# An antibody against a HypC-family chaperone

The surface this antibody covers is a run of strands and adjoining loops, largely hydrophobic and dotted with charged side chains. It belongs to a HypC/HybG/HupF family hydrogenase formation chaperone from Pseudomonadota. Every structure and outcome here comes from computation, and none has been measured.

The target: MCLAIPVQVKEVLPGEMARVTLDGVSKVISTALVDDVKPGDYLVLHVGYALAKIEPEEAERTLELIRQAAEGAAA

The starting antibody, as heavy-chain and light-chain variable domains: VH: EVQLVQSGAEVKKPGESLRISCKGSGYISLGDLMTWVRQMPGKGLEWMGRIYPGNSDTNYSPSFQGHVTISADKSISTAYLQWSSLKASDTAMYYCARIDGIFSSAFDYWGQGTLVTVSS VL: DIQMTQSPSSLSASVGDRVTITCRASQSKLGMLNWYQQKPGKAPKLLIYAASVLESGVPSRFSGSGSGTDFTLTISSLQPEDFATYYCQQEDISLTWTFGQGTKVEIK

Backbone model:
Amino acid sequence: MCLAIPVQVKEVLPGEMARVTLDGVSKVISTALVDDVKPGDYLVLHVGYALAKIEPEEAERTLELIRQAAEGAAA
Amino acid sequence: EVQLVQSGAEVKKPGESLRISCKGSGYISLGDLMTWVRQMPGKGLEWMGRIYPGNSDTNYSPSFQGHVTISADKSISTAYLQWSSLKASDTAMYYCARIDGIFSSAFDYWGQGTLVTVSS
Amino acid sequence: DIQMTQSPSSLSASVGDRVTITCRASQSKLGMLNWYQQKPGKAPKLLIYAASVLESGVPSRFSGSGSGTDFTLTISSLQPEDFATYYCQQEDISLTWTFGQGTKVEIK
């Protein structure tokens, strides 16, 4: 079972692709499974594929929980 | 930066068991996967299987199902490839590689390889 | 099962030549195609993911194209460090992978 991490769309590209970012890392991913992707949208990824859009507040909450878990594991 | 360091070369006889290792260091992304790739002498690359170290979820290529075991110890960031009974045809170079489970399913970081020689 | 066939299996070229390698999948899958470079005695190195996107640090003379079942890797002006074996790799969203058999690029 994989962890679904929210990322933010910075640019929509031809061929059902988008440039996304998380924590300064920028990558091109597939949007073939998700309709109507726009810059600023948050997407949930699985191994380079967007599975769904997520609302900004939910995305931020999810990222905060993930960061807290990572900090606790590192402590 | 991610680094993958594999255990050293092995010389074995048919029927012997073996476990080789791949230790990751540096940045560990959430959801990363580890995979193993075989390269027989003078031949191409063959994907063997992959594991999520966090929950040990494992999947194998049909060609390797039942012939090898992939495992991991997340507490030391290490993945393993093991045989219960080696065959001469297992002679090959074995690479581990990382998959960034968030952004990409490509193998973006590779270990240096472990040469396994199985001969009578 | 997907089978990946690369063409040619090997080629000889001179520095400065344009080199084109093709990769054909036996069937189309919802998944990305990746390209790797491997030099003798070294681990493979990711060049291109998602058919056409250069991995960080890869020279712009490398480019990838294609979709469906037919994909191409192009080196616009071959350099001495580009003599290597190149592999395509088809991925599936179910987290399985298949490599092509490789294309060896040799100095003429």
């Amino acid at each position: 079972m994989c962890l679904a991490i929210p990322v933010q769309v910075k640019e929509v590209l031809p061929g059902e692709m988008a440039r996304v970012t998380l924590d300064g890392v920028s990558k091109v991913i597939s949007t073939a499974l998700v309709d109507d992707v726009k810059p600023g949208d948050y997407l949930v990824l699985h191994v380079g594929y967007a599975l769904a859009k997520i609302e900004p507040e939910e995305a931020e909450r999810t990222l905060e929980l993930i960061r807290q878990a990572a900090e606790g594991a590192a402590a | 930066e991610v680094q993958l360091v594999q255990s050293g070369a092995e010389v074995k006889k048919p029927g012997e068991s073996l476990r080789i290792s791949c230790k990751g260091s540096g940045y560990i992304s959430l959801g990363d996967l580890m995979t193993w790739v075989r390269q027989m002498p003078g031949k191409g690359l063959e994907w063997m299987g992959r594991i999520y170290p966090g929950n040990s979820d494992t999947n194998y290529s049909p060609s390797f199902q039942g012939h090898v075991t992939i495992s991991a110890d997340k507490s030391i960031s290490t993945a393993y490839l093991q045989w219960s009974s080696l065959k001469a045809s297992d002679t090959a170079m074995y690479y581990c590689a990382r998959i960034d489970g968030i952004f990409s399913s490509a193998f973006d970081y590779w270990g240096q390889g472990t040469l396994v020689t199985v001969s009578s | 099962d997907i089978q990946m066939t690369q063409s040619p299996s090997s080629l000889s070229a001179s520095v400065g030549d344009r080199v084109t390698i093709t990769c054909r999948a036996s069937q189309s899958k919802l998944g990305m195609l990746n390209w790797y470079q491997q030099k003798p005695g070294k681990a493979p190195k990711l060049l291109i993911y998602a058919a056409s996107v250069l991995e960080s640090g890869v020279p712009s003379r490398f480019s990838g194209s294609g979709s469906g079942t037919d994909f191409t890797l192009t080196i616009s002006s071959l350099q001495p460090e580009d003599f290597a074996t190149y592999y395509c790799q088809q991925e599936d969203i179910s987290l399985t992978w298949t490599f092509g058999q490789g294309t060896k690029v040799e100095i003429k």

Numbering is sequential along each chain and follows no antibody scheme. We compare each mutant with the incumbent, the best design so far.

## CDR-H3 and the light-chain loops

The binder bearing heavy-chain S104Y and light-chain M32G is predicted to underperform the incumbent. Heavy-chain Ser104 grazes target Val47 and Gly48, while light-chain Met32 packs against target Ser30 and Tyr49. The mutant has no reliable pose, but tyrosine may crowd the first site, and glycine gives up side-chain packing at the second.

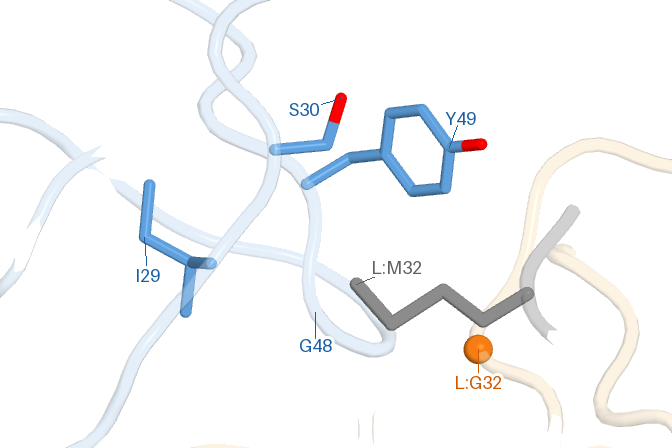
Light-chain M32G near target Ser30 and Tyr49, with the old side chain gray, the new one orange and target residues blue. Each close-up shows one of several predicted models, with close polar atoms joined by dashes; the text follows the consensus of the predictions, so the two can differ.

Light-chain L95A has essentially no predicted effect on binding. The CDR-L3 leucine rests on target Val47, and the model cannot place the alanine mutant with confidence. The larger side chain appears dispensable, and the incumbent stays.

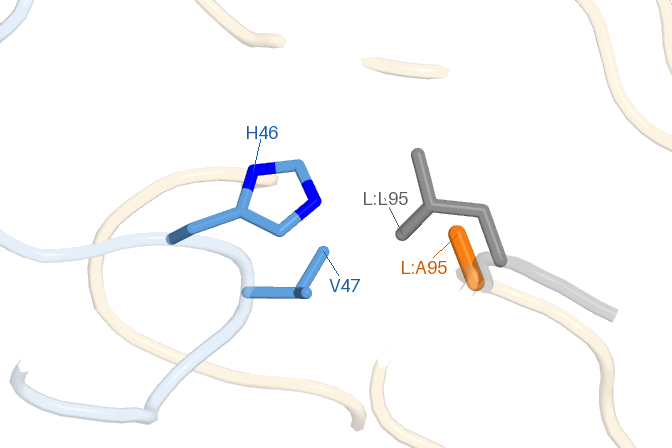
Light-chain L95A beside target His46 and Val47.

Next comes heavy-chain L30E/I102L/S104K, modelled as a looser binder than the incumbent. Heavy-chain Leu30 only brushes target Leu3, but Ile102 packs against target Ile5 and Leu45 and makes a backbone hydrogen bond with Gly48. The new pose is uncertain. Reshaping that isoleucine could be costly, as could putting a long, charged lysine beside target Val47.

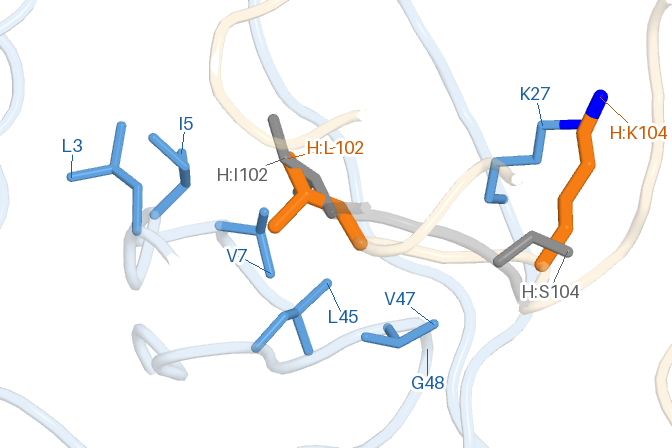
Heavy-chain I102L/S104K, laid onto the earlier pose, near target Ile5, Leu45, Val47 and Gly48.

Heavy-chain L30E with light-chain V53I seems to leave predicted affinity intact, and we keep the incumbent. Light-chain Val53 lies against target Val28, and isoleucine preserves its branched, hydrophobic character, although the mutant's pose is unresolved. Since the glutamate is tolerated here, the previous loss more likely arises in CDR-H3.

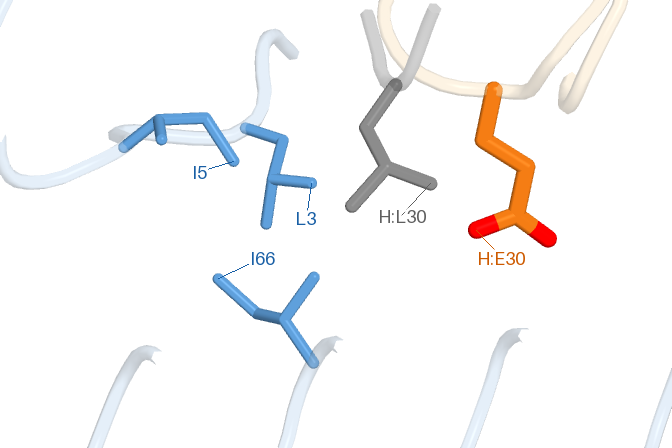
Heavy-chain L30E, laid onto the earlier pose, near target Leu3, Ile5 and Ile66.

The mutant carrying heavy-chain G101S/F103V/S104T falls short of the incumbent in the predictions. Heavy-chain Gly101 pairs its backbone with that of target Val47, and Phe103 spreads over target Val7, Val20, Leu22, Val25, Lys27 and Leu45. With no dependable new pose, we can only suspect that replacing glycine and adding β-branched side chains strains the loop, or that valine reaches too little of the surface.

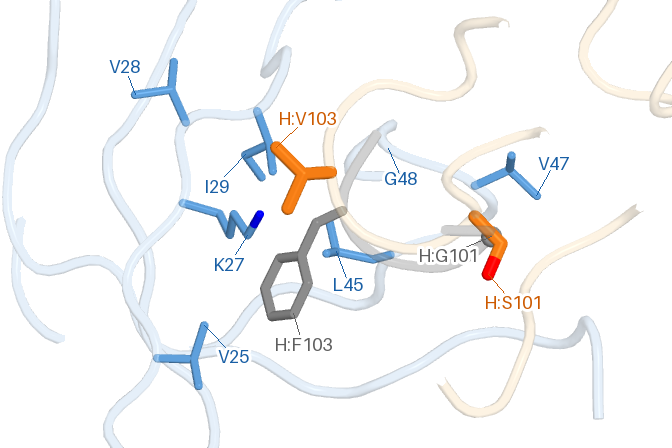
Heavy-chain G101S/F103V near target Val25, Lys27, Leu45 and Val47.

For heavy-chain F103L/S104A with light-chain E91Y, the computed effect is favorable. Heavy-chain Leu103 covers less than phenylalanine does, keeping target Val25 and Lys27, and Ala104 skims target Val47 and Gly48 much like serine. Light-chain Glu91 hydrogen-bonds to target Tyr49, whereas Tyr91 packs against both that ring and Val47. Trading a charge for an aromatic plausibly suits this nonpolar spot, but no substitution is isolated. All three enter the new incumbent.

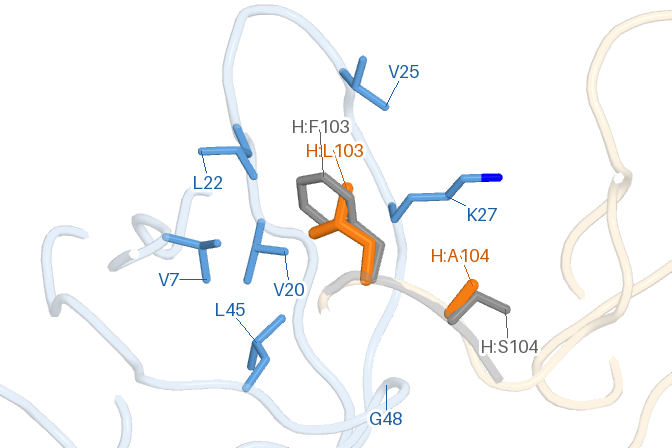
Heavy-chain F103L/S104A near target Leu22, Val25, Lys27 and Gly48.

## CDR-H1 and the CDR3 loops

Now we evaluate heavy-chain G31R, and the result is a tighter predicted binder. The glycine has no lasting contact, while arginine reaches target Asp23 and forms a salt bridge. Heavy-chain Ile102 also picks up target Leu22. Pairing opposite charges next to the hydrophobic patch probably explains the gain, and we carry the arginine forward.

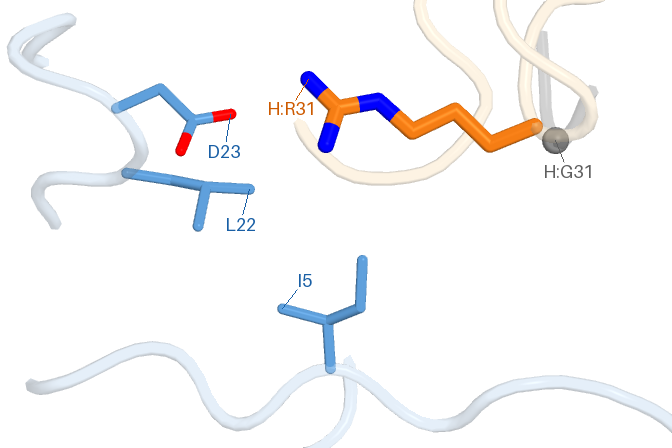
Heavy-chain G31R near target Ile5, Leu22 and Asp23.

Heavy-chain A106G with light-chain L95A appears to enhance computed affinity, giving us a new incumbent. Heavy-chain position 106 has no steady target contact either way, and light-chain Ala95 largely gives up leucine's packing on target His46 and Val47. Meanwhile, heavy-chain Ala104 settles onto target Val47, and Ser105 onto target Lys27. The smaller residues may let CDR-H3 seat more closely. L95A alone is neutral in the starting design, but the background has changed, so the credit stays with the pair.

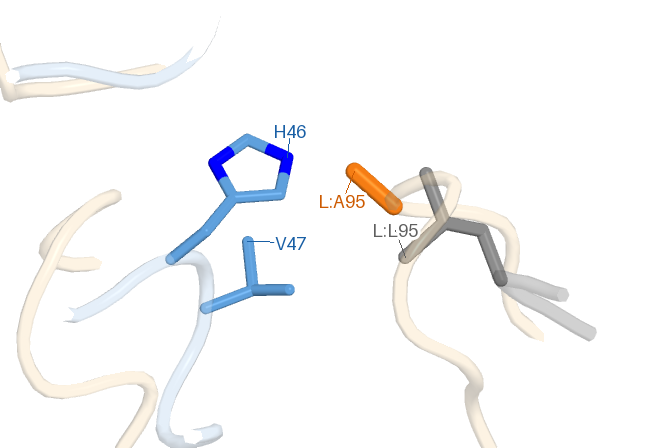
Light-chain L95A beside target His46 and Val47.

## The CDR1 loops and the region around CDR-L2

The binder bearing heavy-chain L30I and light-chain L30G is expected to perform like the incumbent, which we retain. Neither heavy-chain side chain holds a steady contact. Light-chain Leu30 packs against target Ala32, Leu33 and Tyr49, whereas glycine merely brushes target Met17. A new hydrogen bond from heavy-chain Tyr52 to target His46 may offset the loss.

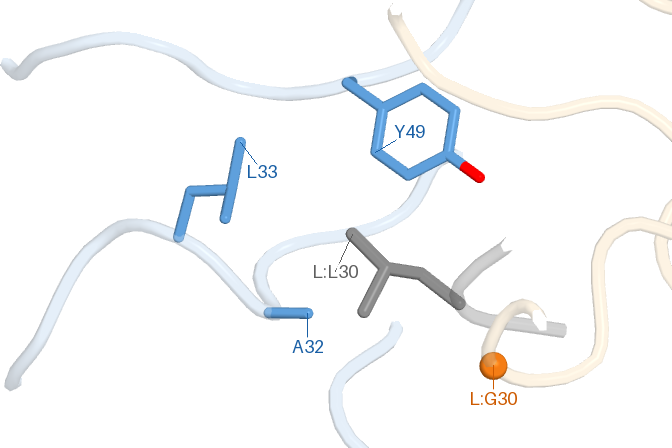
Light-chain L30G near target Ala32, Leu33 and Tyr49.

The predicted effect of heavy-chain R31Y with light-chain L30F is unfavorable. Light-chain Phe30 meets the same target residues as leucine. Heavy-chain Tyr31 packs against target Leu3 and Ile5 but gives up arginine's contact with Leu22 and its salt bridge to Asp23. The lost charge pair is the likelier cause, given the gain from arginine alone.

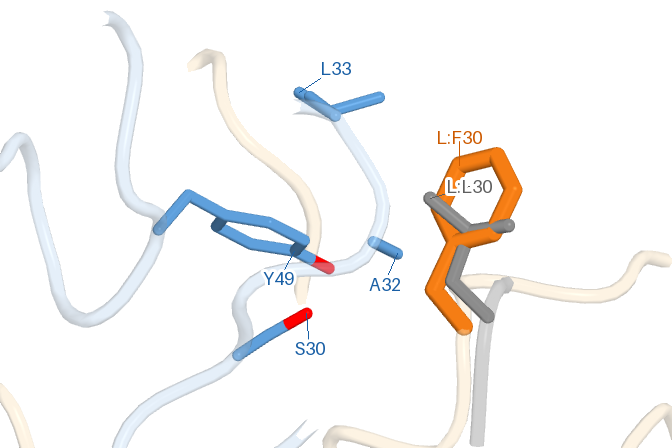
Light-chain L30F near target Ser30, Ala32, Leu33 and Tyr49.

We turn to heavy-chain L33P with light-chain Y49L, modelled as a far looser binder. Light-chain Tyr49, a framework residue, packs against target Lys27 and Val28 and hydrogen-bonds to the Val28 backbone. Leucine has no hydroxyl to offer that bond. Heavy-chain Leu33 makes no steady contact, but proline could distort CDR-H1. The mutant yields no trustworthy pose, and either substitution could be responsible.

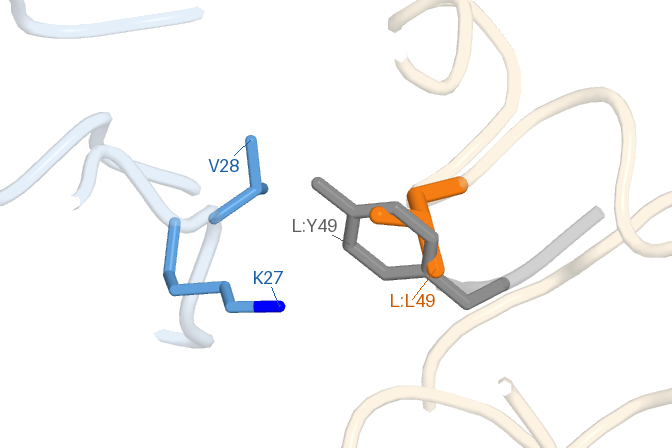
Light-chain Y49L beside target Lys27 and Val28.

Light-chain G31R seems to raise affinity in the model, and it joins the incumbent. Glycine grazes target Met17, and arginine only grazes target Tyr49, so direct contacts hardly explain the gain. Next door, light-chain Leu30 exchanges its packing on target Tyr49 for a backbone hydrogen bond to it. Perhaps replacing a flexible glycine helps set the shape of CDR-L1.

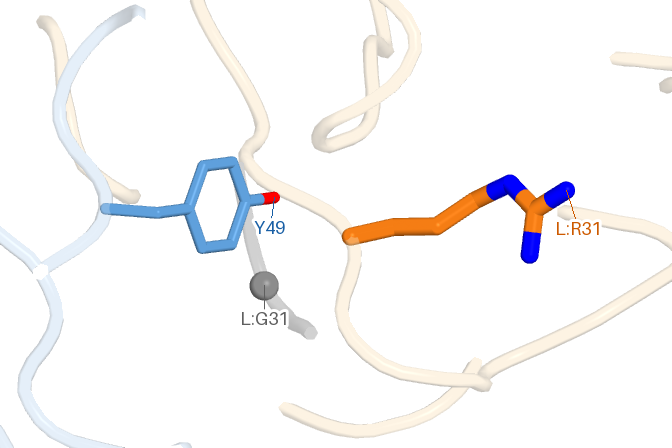
Light-chain G31R beside target Tyr49.

The mutant with light-chain A50V is predicted to match the incumbent, and we leave it aside. Alanine lightly touches target Met17 and Val28, while valine packs against Met17. Light-chain Met32 shifts from target Met17 to Gly48, light-chain Tyr49 loses target Lys27, and light-chain Ile93 gains target His46 and Leu51. These exchanges apparently cancel.

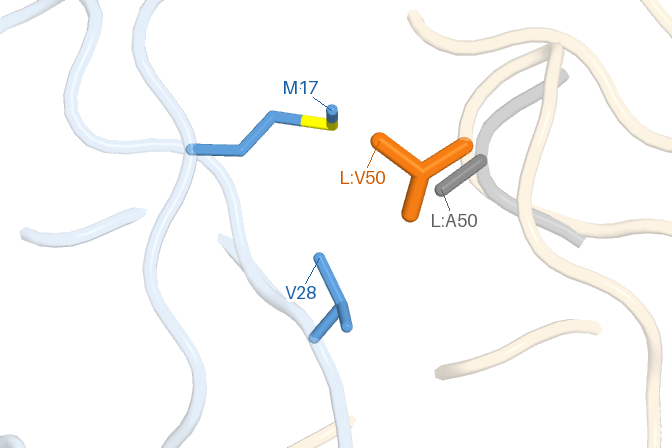
Light-chain A50V near target Met17 and Val28.

## CDR-H3 and the CDR1 loops

Heavy-chain A104P is computed to be unfavorable for binding. Alanine sits on target Val47, whereas proline packs against target Lys27, Ile29 and Gly48, and heavy-chain Ser105 loses target Lys27. Proline restricts the backbone and lacks an amide hydrogen, which may disturb the loop despite its wider reach.

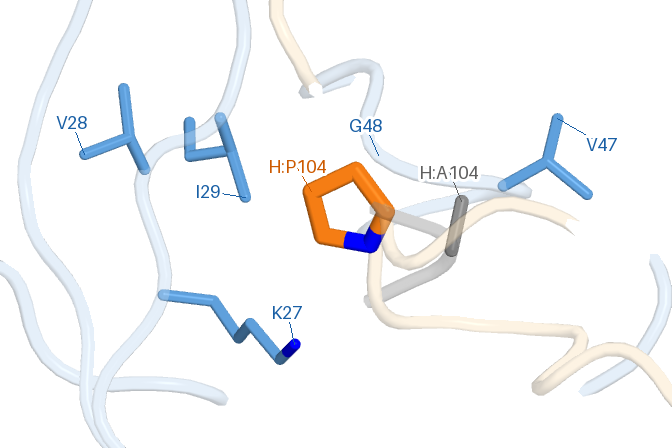
Heavy-chain A104P among target Lys27, Ile29, Val47 and Gly48.

Heavy-chain L30I/I99V with light-chain R31G gives a looser predicted binder than the incumbent. Neither heavy-chain position steadily touches the target, before or after, and the restored glycine returns to brushing target Met17. Light-chain Ile93 gains target His46 and Leu51, but backbone hydrogen bonds disappear between light-chain Leu30 and target Tyr49, and between heavy-chain Ile102 and target Val47. Undoing the helpful arginine is the natural suspect, though it is not isolated here.

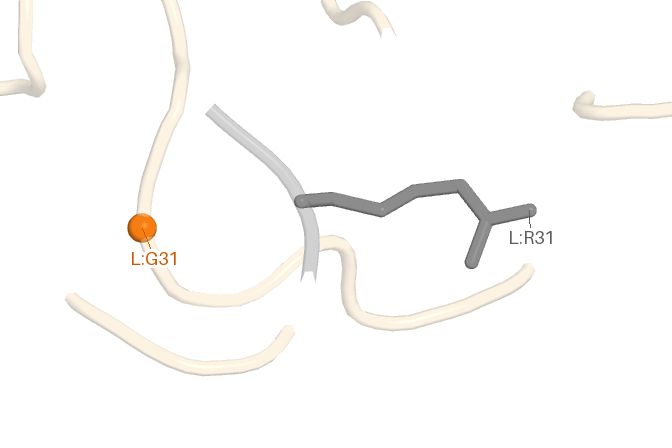
Light-chain R31G, with the old binder laid onto the new pose and no target residue close enough to draw.

## The whole interface

The best design overall carries heavy-chain G31R/F103L/S104A/A106G and light-chain G31R/E91Y/L95A. It is predicted to bind far better than the start, with moderate confidence in the modelled interface.

Its sequence: VH: EVQLVQSGAEVKKPGESLRISCKGSGYISLRDLMTWVRQMPGKGLEWMGRIYPGNSDTNYSPSFQGHVTISADKSISTAYLQWSSLKASDTAMYYCARIDGILASGFDYWGQGTLVTVSS VL: DIQMTQSPSSLSASVGDRVTITCRASQSKLRMLNWYQQKPGKAPKLLIYAASVLESGVPSRFSGSGSGTDFTLTISSLQPEDFATYYCQQYDISATWTFGQGTKVEIK

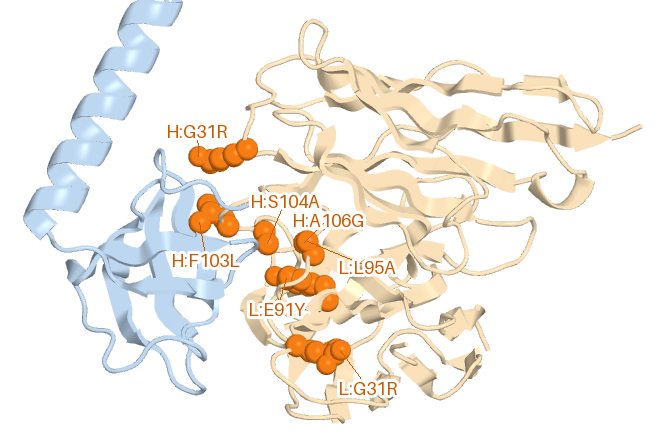
The final complex, with the target pale blue, the binder pale orange and side chains that differ from the start as orange spheres.

So what does this target want? The predictions favor a CDR-H3 that pairs its backbone with target Val47 and Gly48, through heavy-chain Gly101 and Ile102. They favor hydrophobic side chains at heavy-chain 102 and 103, covering target Leu3, Ile5, Leu22, Val25 and Leu45, and small residues at 104 and 106. Heavy-chain 31 does best as an arginine facing target Asp23.

On the light chain, the favored design has tyrosine at 91 against target Val47 and Tyr49, with Met32 and Ile93 also packing on that target tyrosine. Arginine at 31 appears to help indirectly, and alanine suffices at 95. Light-chain Tyr49 and Val53 hold target Val28, while Glu55, never varied, pairs with target Lys27. Position 30 looks tolerant in both chains.

The predictions argue against proline at heavy-chain 104 and against giving up either Arg31. More tentatively, since these substitutions come only in combinations, they disfavor larger side chains at heavy-chain 104, changes to heavy-chain Gly101 or Ile102, valine at heavy-chain 103, proline at heavy-chain 33, and loss of light-chain Met32 or Tyr49.